Researcher: The target is a bacterial toxin, or possibly one domain of it: MRVVKETFGFDWDEGNREKPRSHGLTPEETEEAFFDENKVAFADWKHSAKEQRITLLGKTKKGRLLNITYMIRAKKIRIITARPINRKEVALYEKAA

The starting design is a 68-residue minibinder: DELEEVEREARRRYGDPESKSMFEEGVPYIVFMEYRGREYVVLARVKDGRLRFEVFRSLDELLDYLEQ

Predicted complex (target, then binder):
């Protein structure tokens, strides 16, 4: 099982704790995707703000594919958004894995 | 050539120690990059602590490369 190198876990607070729930996801499910051996990352850094955001495509323990946008802040993973994967992203995940 | 220029630019933009810490070992990172008005797709991967960049002119080219 792989973990984001140099991170000290996940950064949850009042500002992001409820983000996953708007799509029927628990924070715990969102965290599971980061341990997917076949996860793939995207970075659209030509459109990013100064904080470099990364989008992860990863699978939960129950096999649900998620799209998660996050950043590394203070050596922790801060989840910005989380949602189920869409059809185009499924193809990208399957080809890149 | 042009792809070599883009690779050098990717190393300049993303290859410093601070940026390198954002790349997890063994995970493919597909970076959408613009250089001199054109879009490129860069595959960034860390293997054995070394960050490599491979440059493609499109996502389709990168995905074809990965499927071999």
């Amino acid at each position: 099982m792989r973990v984001v190198k140099e991170t000290f876990g996940f950064d949850w607070d009042e500002g992001n704790r409820e983000k996953p729930r708007s799509h029927g996801l628990t924070p715990e499910e969102t965290e599971e995707a980061f341990f997917d051996e076949n996860k793939v990352a995207f970075a659209d850094w030509k459109h990013s703000a100064k904080e470099q955001r990364i989008t992860l495509l990863g699978k939960t323990k129950k096999g649900r594919l998620l799209n998660i946008t996050y950043m590394i802040r203070a050596k922790k993973i801060r989840i910005i958004t989380a949602r189920p994967i869409n059809r185009k992203e499924v193809a990208l995940y399957e080809k890149a894995a | 050539d042009e792809l070599e220029e883009v690779e050098r630019e990717a190393r300049r933009r993303y290859g410093d120690p601070e940026s390198k810490s954002m790349f997890e070992e063994g995970v493919p990172y597909i970076v959408f990059m613009e250089y001199r008005g054109r879009e490129y797709v860069v595959l960034a991967r860390v293997k054995d602590g070394r960050l490599r960049f491979e440059v493609f002119r499109s996502l389709d080219e990168l995905l074809d490369y990965l499927e071999q």

Where do they meet?

Modeller: The binder's first strand runs alongside target residues Ala41 to Ala43. Side chains from several parts of the binder gather around target Trp45, a loop reaches the target's N-terminus and Lys39, and the third helix lies against the target's C-terminal helix. All structures and effects on binding here are computed from a model's assessment of the interface, not measured.

Researcher: The first trial changes Val31 to Leu in the binder's first strand. What happens?

Modeller: Predicted affinity falls. Val31 rests against target Trp45, whereas leucine only grazes target Ala43. Binder Met22 and Phe23 also lose the tryptophan, though Arg13 and Met33 reach it. Valine's compact, branched shape may suit this strand position better.

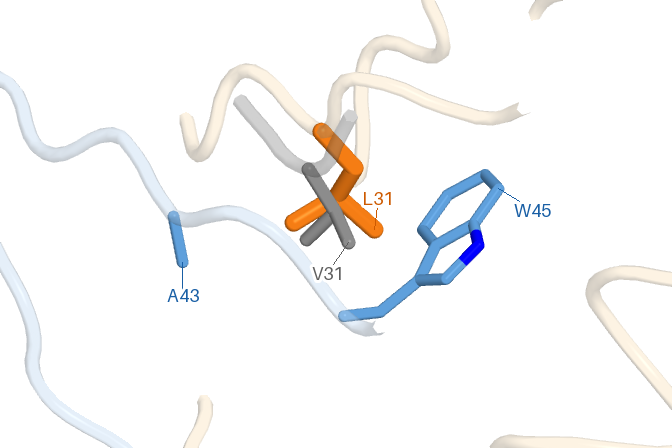
Val31 to Leu beside target Ala43 and Trp45, with the old side chain gray, the new one orange and target residues blue. Only one of the repeated predictions is pictured each time, with dashes for its possible hydrogen bonds; the text counts only contacts that most of the models share.

Researcher: What about Asp16 to Thr in a loop, with Ser19 to Ile in the second helix?

Modeller: The calculation favors the pair, which becomes the best design so far. Neither original residue has a steady target contact, nor does Thr16. Ile19, however, lies against target Trp45, while binder Met22 moves from that ring to target Ile54. Hydrophobic cover for the tryptophan is a plausible reason, although the two substitutions are not separated.

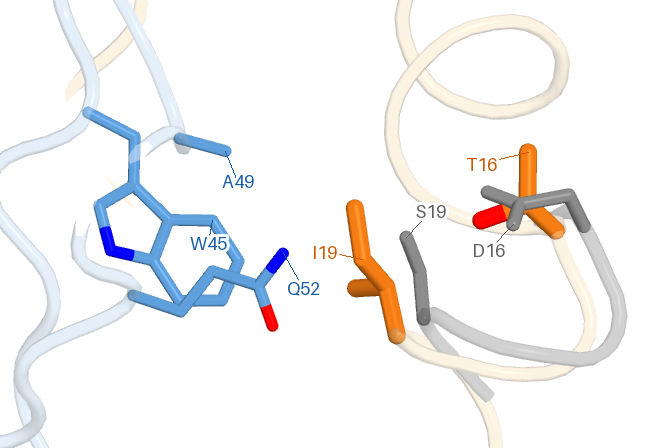
Ser19 to Ile and Asp16 to Thr, with target Trp45, Ala49 and Gln52.

Researcher: On that design, how do Met22 to Tyr and Leu63 to Met fare?

Modeller: They are disfavored by the calculation. In the second helix, Tyr22 keeps methionine's contacts with target Gln52 and Ile54, adds a hydrogen bond to Gln52 and reaches target Ile72. In the third, Met63 touches target Leu92 and Lys95 as leucine does. These contacts do not explain the loss.

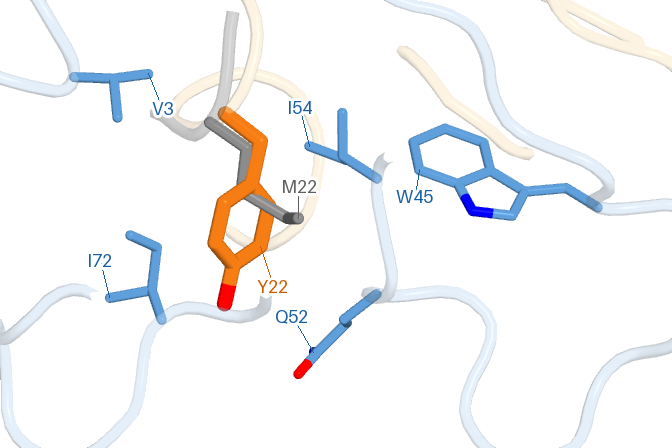
Met22 to Tyr, with target Val3, Trp45, Gln52, Ile54 and Ile72.

Researcher: And Val31 to His with Phe32 to Leu, both in the first strand?

Modeller: Predicted affinity falls sharply, and the model cannot place the binder with confidence. In the best design so far, Val31 meets target Trp45, while Phe32 lies against target Phe42, Asp44 and Lys46 and makes backbone hydrogen bonds along that stretch. A polar ring beside the tryptophan could be costly, but either substitution may be responsible.

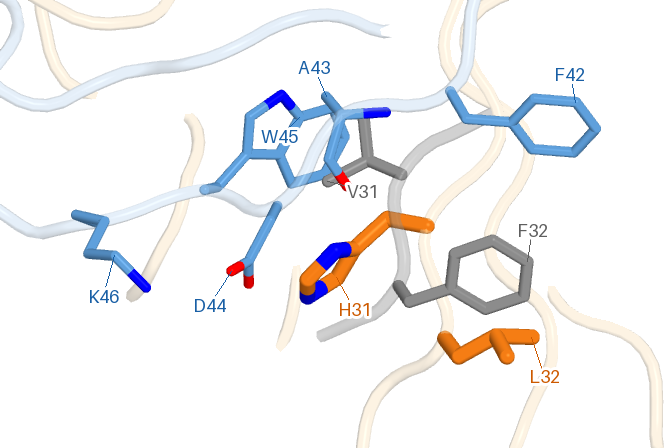
Val31 to His and Phe32 to Leu, with target Phe42 through Lys46.

Researcher: Next come Ile19 to Leu and, in the loop before the strand, Glu24 to Gln.

Modeller: The calculation strongly disfavors them. Leu19 loses isoleucine's steady contact with target Trp45. Gln24 stays against the target's N-terminus but lacks glutamate's salt bridge to target Lys39 and its hydrogen bonds to the backbone of target Met1 and Arg2. Both substitutions look conservative, yet one alters shape and the other removes a charge.

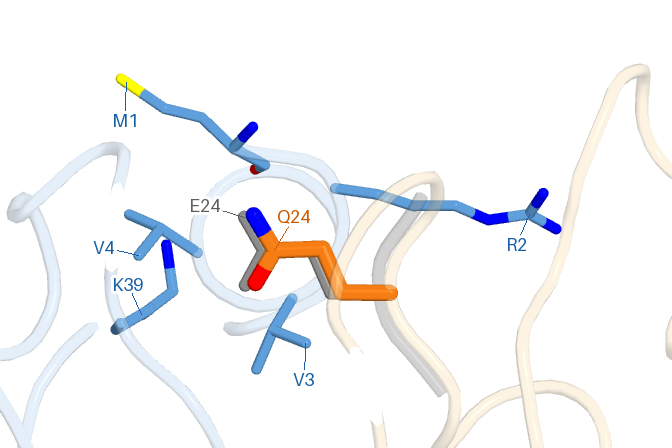
Glu24 to Gln, with target Met1 through Val4 and Lys39.

Researcher: What if Val31 to Leu is combined with Leu63 to Met?

Modeller: That lowers predicted affinity. This time Leu31 keeps contact with target Trp45, and Met63 adds target Ala91 to Leu92 and Lys95. The contacts offer no clear cause, though leucine at 31 is also disfavored alone in the starting design.

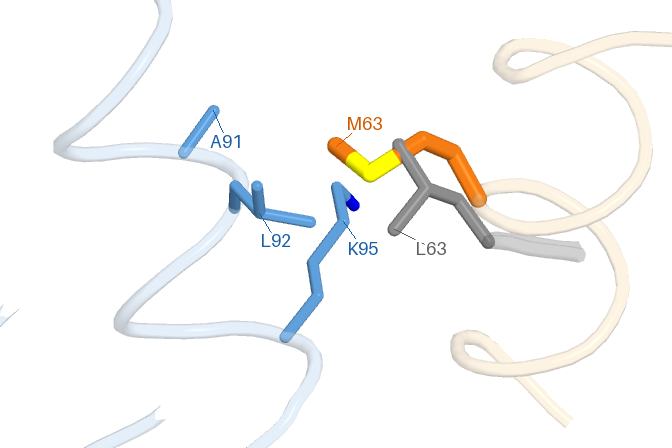
Leu63 to Met, with target Ala91, Leu92 and Lys95.

Researcher: How about Lys20 to Arg in the second helix and Leu59 to Phe in the third?

Modeller: Predicted affinity is essentially unchanged, so neither is kept. Position 20 has no steady target contact either way. Phe59 meets target Leu92 just as leucine does, while binder Leu63 loses target Leu92 and Lys95. The larger ring may merely redistribute the packing.

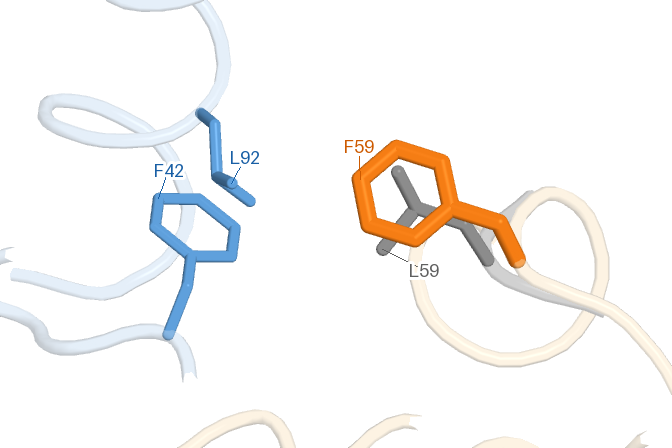
Leu59 to Phe, with target Phe42 and Leu92.

Researcher: What do Phe23 to Tyr, in the loop, and Leu63 to Met do together?

Modeller: Predicted affinity rises, and both carry forward into the best design so far. Tyr23 keeps phenylalanine's contact with target Trp45 and adds a hydrogen bond to it, as its new hydroxyl allows. Its backbone also bonds to target Arg2. Met63 again reaches target Ala91. Binder Met22 trades target Ile54 for Trp45 and Ala49, and binder Phe32 loses its backbone bond to target Ala43. Since Met63 also appears in disfavored pairs, tyrosine is the likelier contributor, but neither is tested alone.

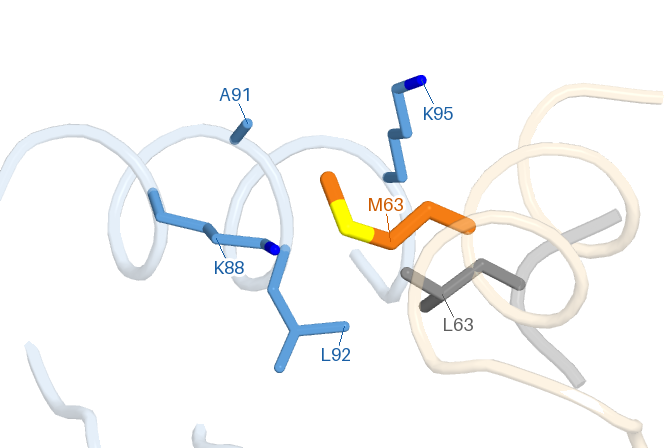
Leu63 to Met, with target Lys88, Ala91, Leu92 and Lys95.

Researcher: From there, what does Tyr14 to Val do in the first helix?

Modeller: It brings a large fall in predicted affinity. Tyr14 lies against target Trp45, but valine makes no steady contact and the binder shifts position. Binder Met22 leaves the tryptophan too, while Arg13 moves in. This single substitution suggests that position 14 needs a large side chain to hold the arrangement.

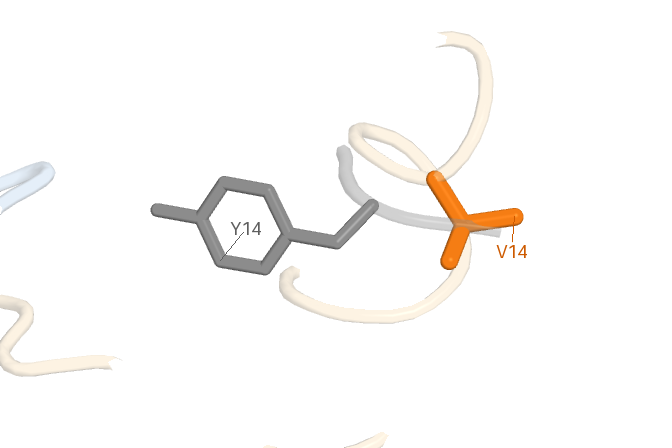
Tyr14 to Val, with the old binder laid onto the new pose and no target residue near enough to draw.

Researcher: And Tyr14 to Asn, with Tyr29 to Phe in the first strand?

Modeller: These are heavily disfavored by the calculation. Asn14 still touches target Trp45, but binder Tyr23 loses its hydrogen bond to it. Phe29 extends from target Ala41 to Phe42, Ala43 and Ile54. A small polar residue may be a poor replacement for the ring at 14, although the missing hydroxyl at 29 could also matter.

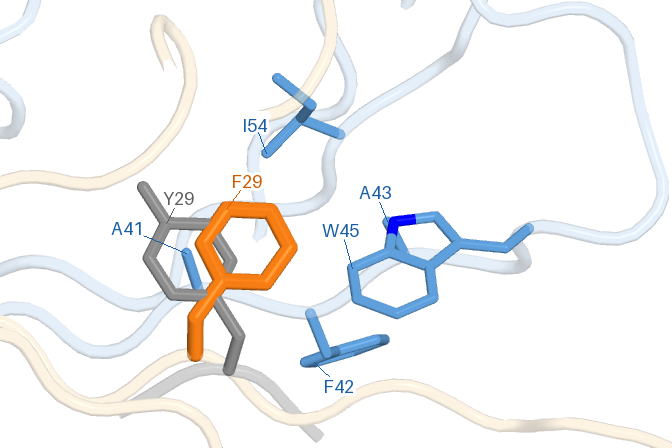
Tyr29 to Phe, with target Ala41, Phe42, Ala43, Trp45 and Ile54.

Researcher: In the loop, what about Glu24 to Asp with Pro28 to Leu?

Modeller: Predicted affinity falls steeply, with no reliable placement of the binder. Glu24 normally links the target's N-terminus and Lys39, while Pro28 sits against target Val40 and forms a backbone hydrogen bond with target Ala41. Shortening the acid and removing proline's rigidity could each disturb the approach to the strand.

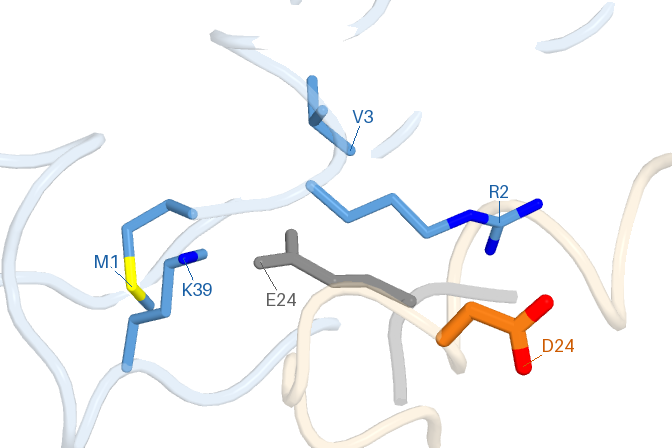
Glu24 to Asp, with the variant laid onto the earlier design's pose beside target Met1, Arg2, Val3 and Lys39.

Researcher: Suppose Glu24 to Lys comes with Asp64 to Ala in the third helix.

Modeller: The calculation disfavors that by a wide margin. The salt bridge gives way to a positive charge close to target Lys39, and binder Tyr23 loses its backbone bond to target Arg2. Position 64 has no steady target contact before or after, so repulsion is the likely explanation.

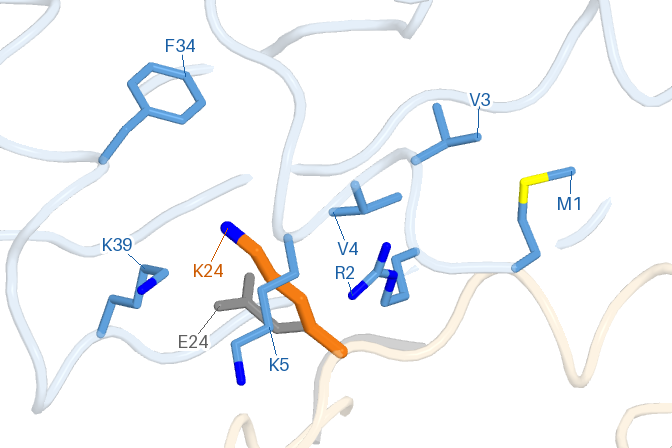
Glu24 to Lys, with target Met1 through Lys5, Phe34 and Lys39.

Researcher: What about Leu66 to Val, also in the third helix?

Modeller: Predicted affinity falls. Leucine spans target Lys95 and Ala96, while valine reaches only Ala96. Binder Tyr23 and Glu24 also lose hydrogen bonds to target Arg2. Valine is shorter and less suited to helices, and either property could contribute.

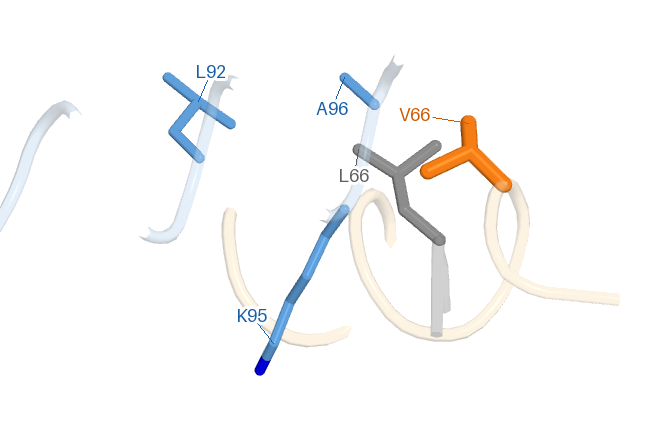
Leu66 to Val, with target Leu92, Lys95 and Ala96.

Researcher: And Leu66 to His?

Modeller: This substitution is disfavored by the calculation too. Histidine only brushes target Lys95 and loses Ala96, while binder Leu59 replaces Ile30 against target Leu92. Taken with valine, this suggests a need for both reach and hydrophobic character to cover the alanine and the lysine's carbon chain.

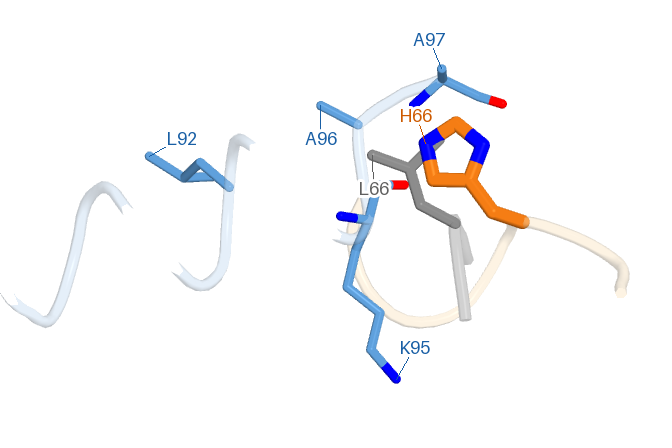
Leu66 to His, with target Leu92, Lys95, Ala96 and Ala97.

Researcher: Back in the loop, how does Glu25 to Arg fare?

Modeller: There is a large fall in predicted affinity, and the binder's position becomes uncertain. Glu25 only skims target Arg2, so direct contact hardly explains it. Reversing the charge near that arginine may make the loop less compatible with this positive patch.

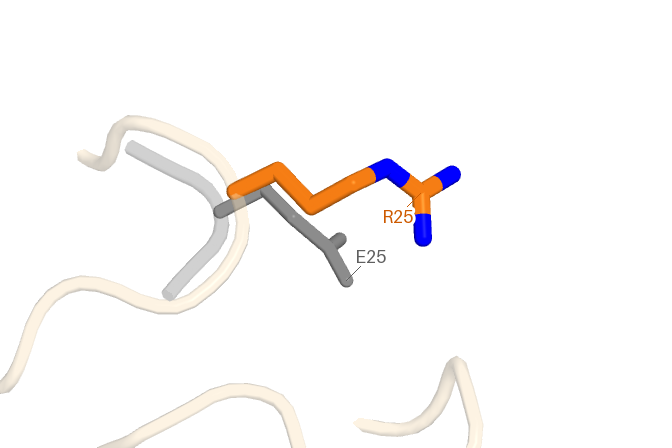
Glu25 to Arg, with the variant laid onto the earlier design's pose and no target residue near enough to draw.

Researcher: What comes of Tyr29 to Ile with Glu67 to Ala, at the end of the third helix?

Modeller: The pair is strongly disfavored by the calculation. Ile29 still touches target Ala41, but Ala67 retains little of glutamate's contact with target Lys95. Binder Tyr23 also loses its hydrogen bonds to target Arg2 and Trp45. The cost could come from losing the ring, the acid beside the lysine, or both.

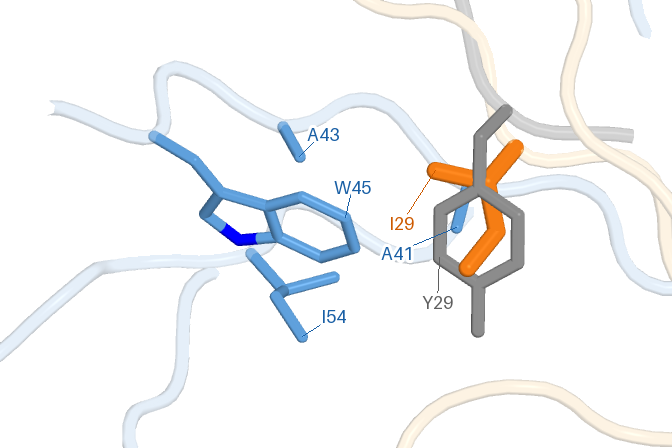
Tyr29 to Ile, with target Ala41, Ala43, Trp45 and Ile54.

Researcher: And Glu24 to Asp with Asp64 to Tyr?

Modeller: Predicted affinity falls. Aspartate keeps the charge but only grazes the target's N-terminus and Lys39, losing the salt bridge and the hydrogen bond to target Arg2. Tyr64 has no steady target contact. Being one carbon shorter than glutamate probably matters. The loss is milder than when Asp24 accompanies Leu28, hinting that Pro28 matters as well.

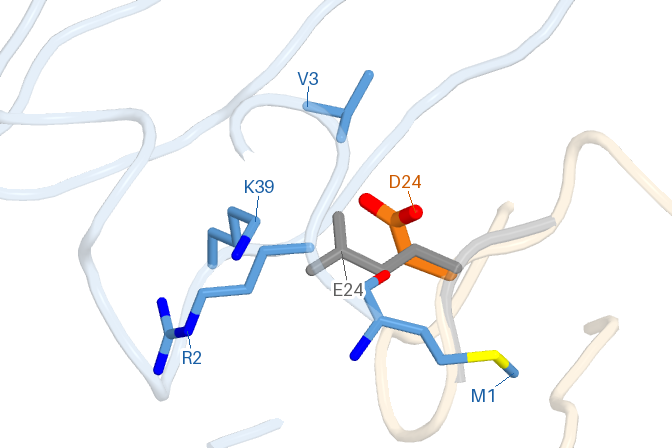
Glu24 to Asp, with target Met1, Arg2, Val3 and Lys39.

Researcher: What does Phe32 to Pro do in the first strand?

Modeller: The calculation favors it, making this the best design so far. Phe32 touches target Phe42, whereas proline sits against target Asp44. Proline cannot donate a backbone hydrogen bond, but position 32 has already lost its bond to target Ala43, so that may cost little. Binder Tyr23 and Glu24 lose their hydrogen bonds to target Arg2. The contacts do not explain the gain, though a stiffer backbone might.

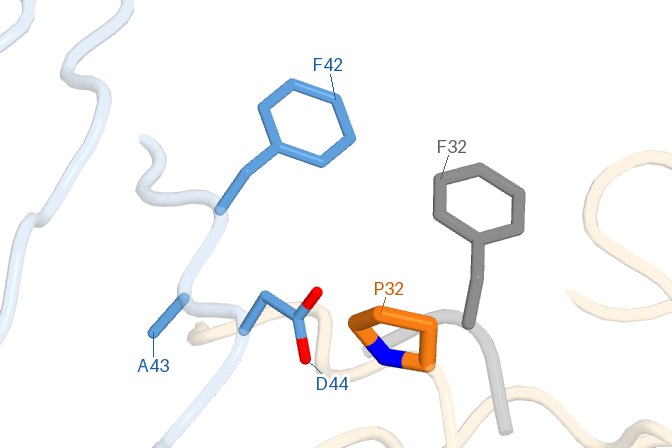
Phe32 to Pro, with target Phe42, Ala43 and Asp44.

Researcher: With that kept, what about Val27 to Arg in the loop?

Modeller: Predicted affinity falls sharply, and no dependable binding position emerges. Valine rests against target Lys39. Arginine would put a bulky, positive group beside that lysine, plausibly repelling it and disturbing its salt bridge with binder Glu24.

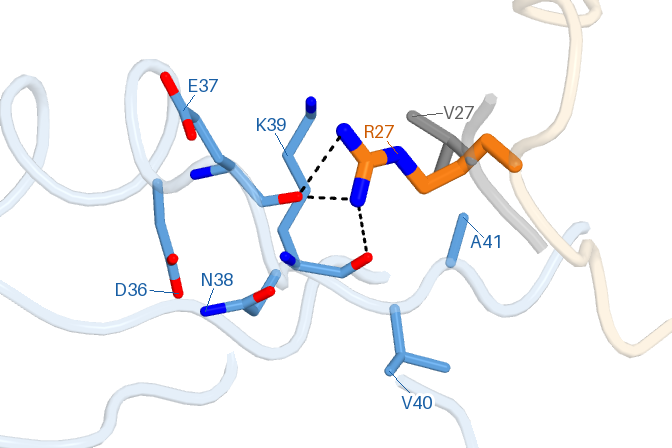
Val27 to Arg, with target Asp36 through Ala41.

Researcher: Which design is best overall?

Modeller: The one carrying Asp16 to Thr, Ser19 to Ile, Phe23 to Tyr, Phe32 to Pro and Leu63 to Met. Its predicted affinity is far above the starting design's, and its interface is modelled with confidence.

Its sequence is: DELEEVEREARRRYGTPEIKSMYEEGVPYIVPMEYRGREYVVLARVKDGRLRFEVFRSLDELMDYLEQ

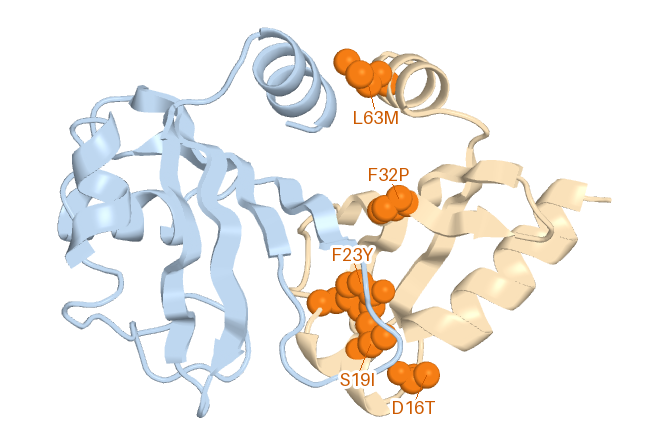
The whole final complex, with the target pale blue, the binder pale orange and side chains that differ from the start as orange spheres.

Researcher: So what does this target want from a binder?

Modeller: The predictions favor surrounding target Trp45 with well-fitted aromatic and hydrophobic side chains: binder Tyr14, Ile19, Met22, Val31 and a hydrogen-bonding Tyr23. Binder Pro28 and Ile30 supply backbone pairing with target Ala41 and Ala43, with Tyr29 between them and proline preferred to phenylalanine at 32.

At target Lys39, they favor glutamate's length and charge at binder position 24 and a small hydrophobic residue at 27. Against the target's C-terminal helix, they favor leucine at 66, in a design that also has Met63 and an acidic Glu67 beside target Lys95. Support is weaker for residues changed only in pairs.

The predictions argue against positive charges at binder positions 24, 25 and 27, small side chains at 14, leucine at 31, and shorter or polar replacements at 66.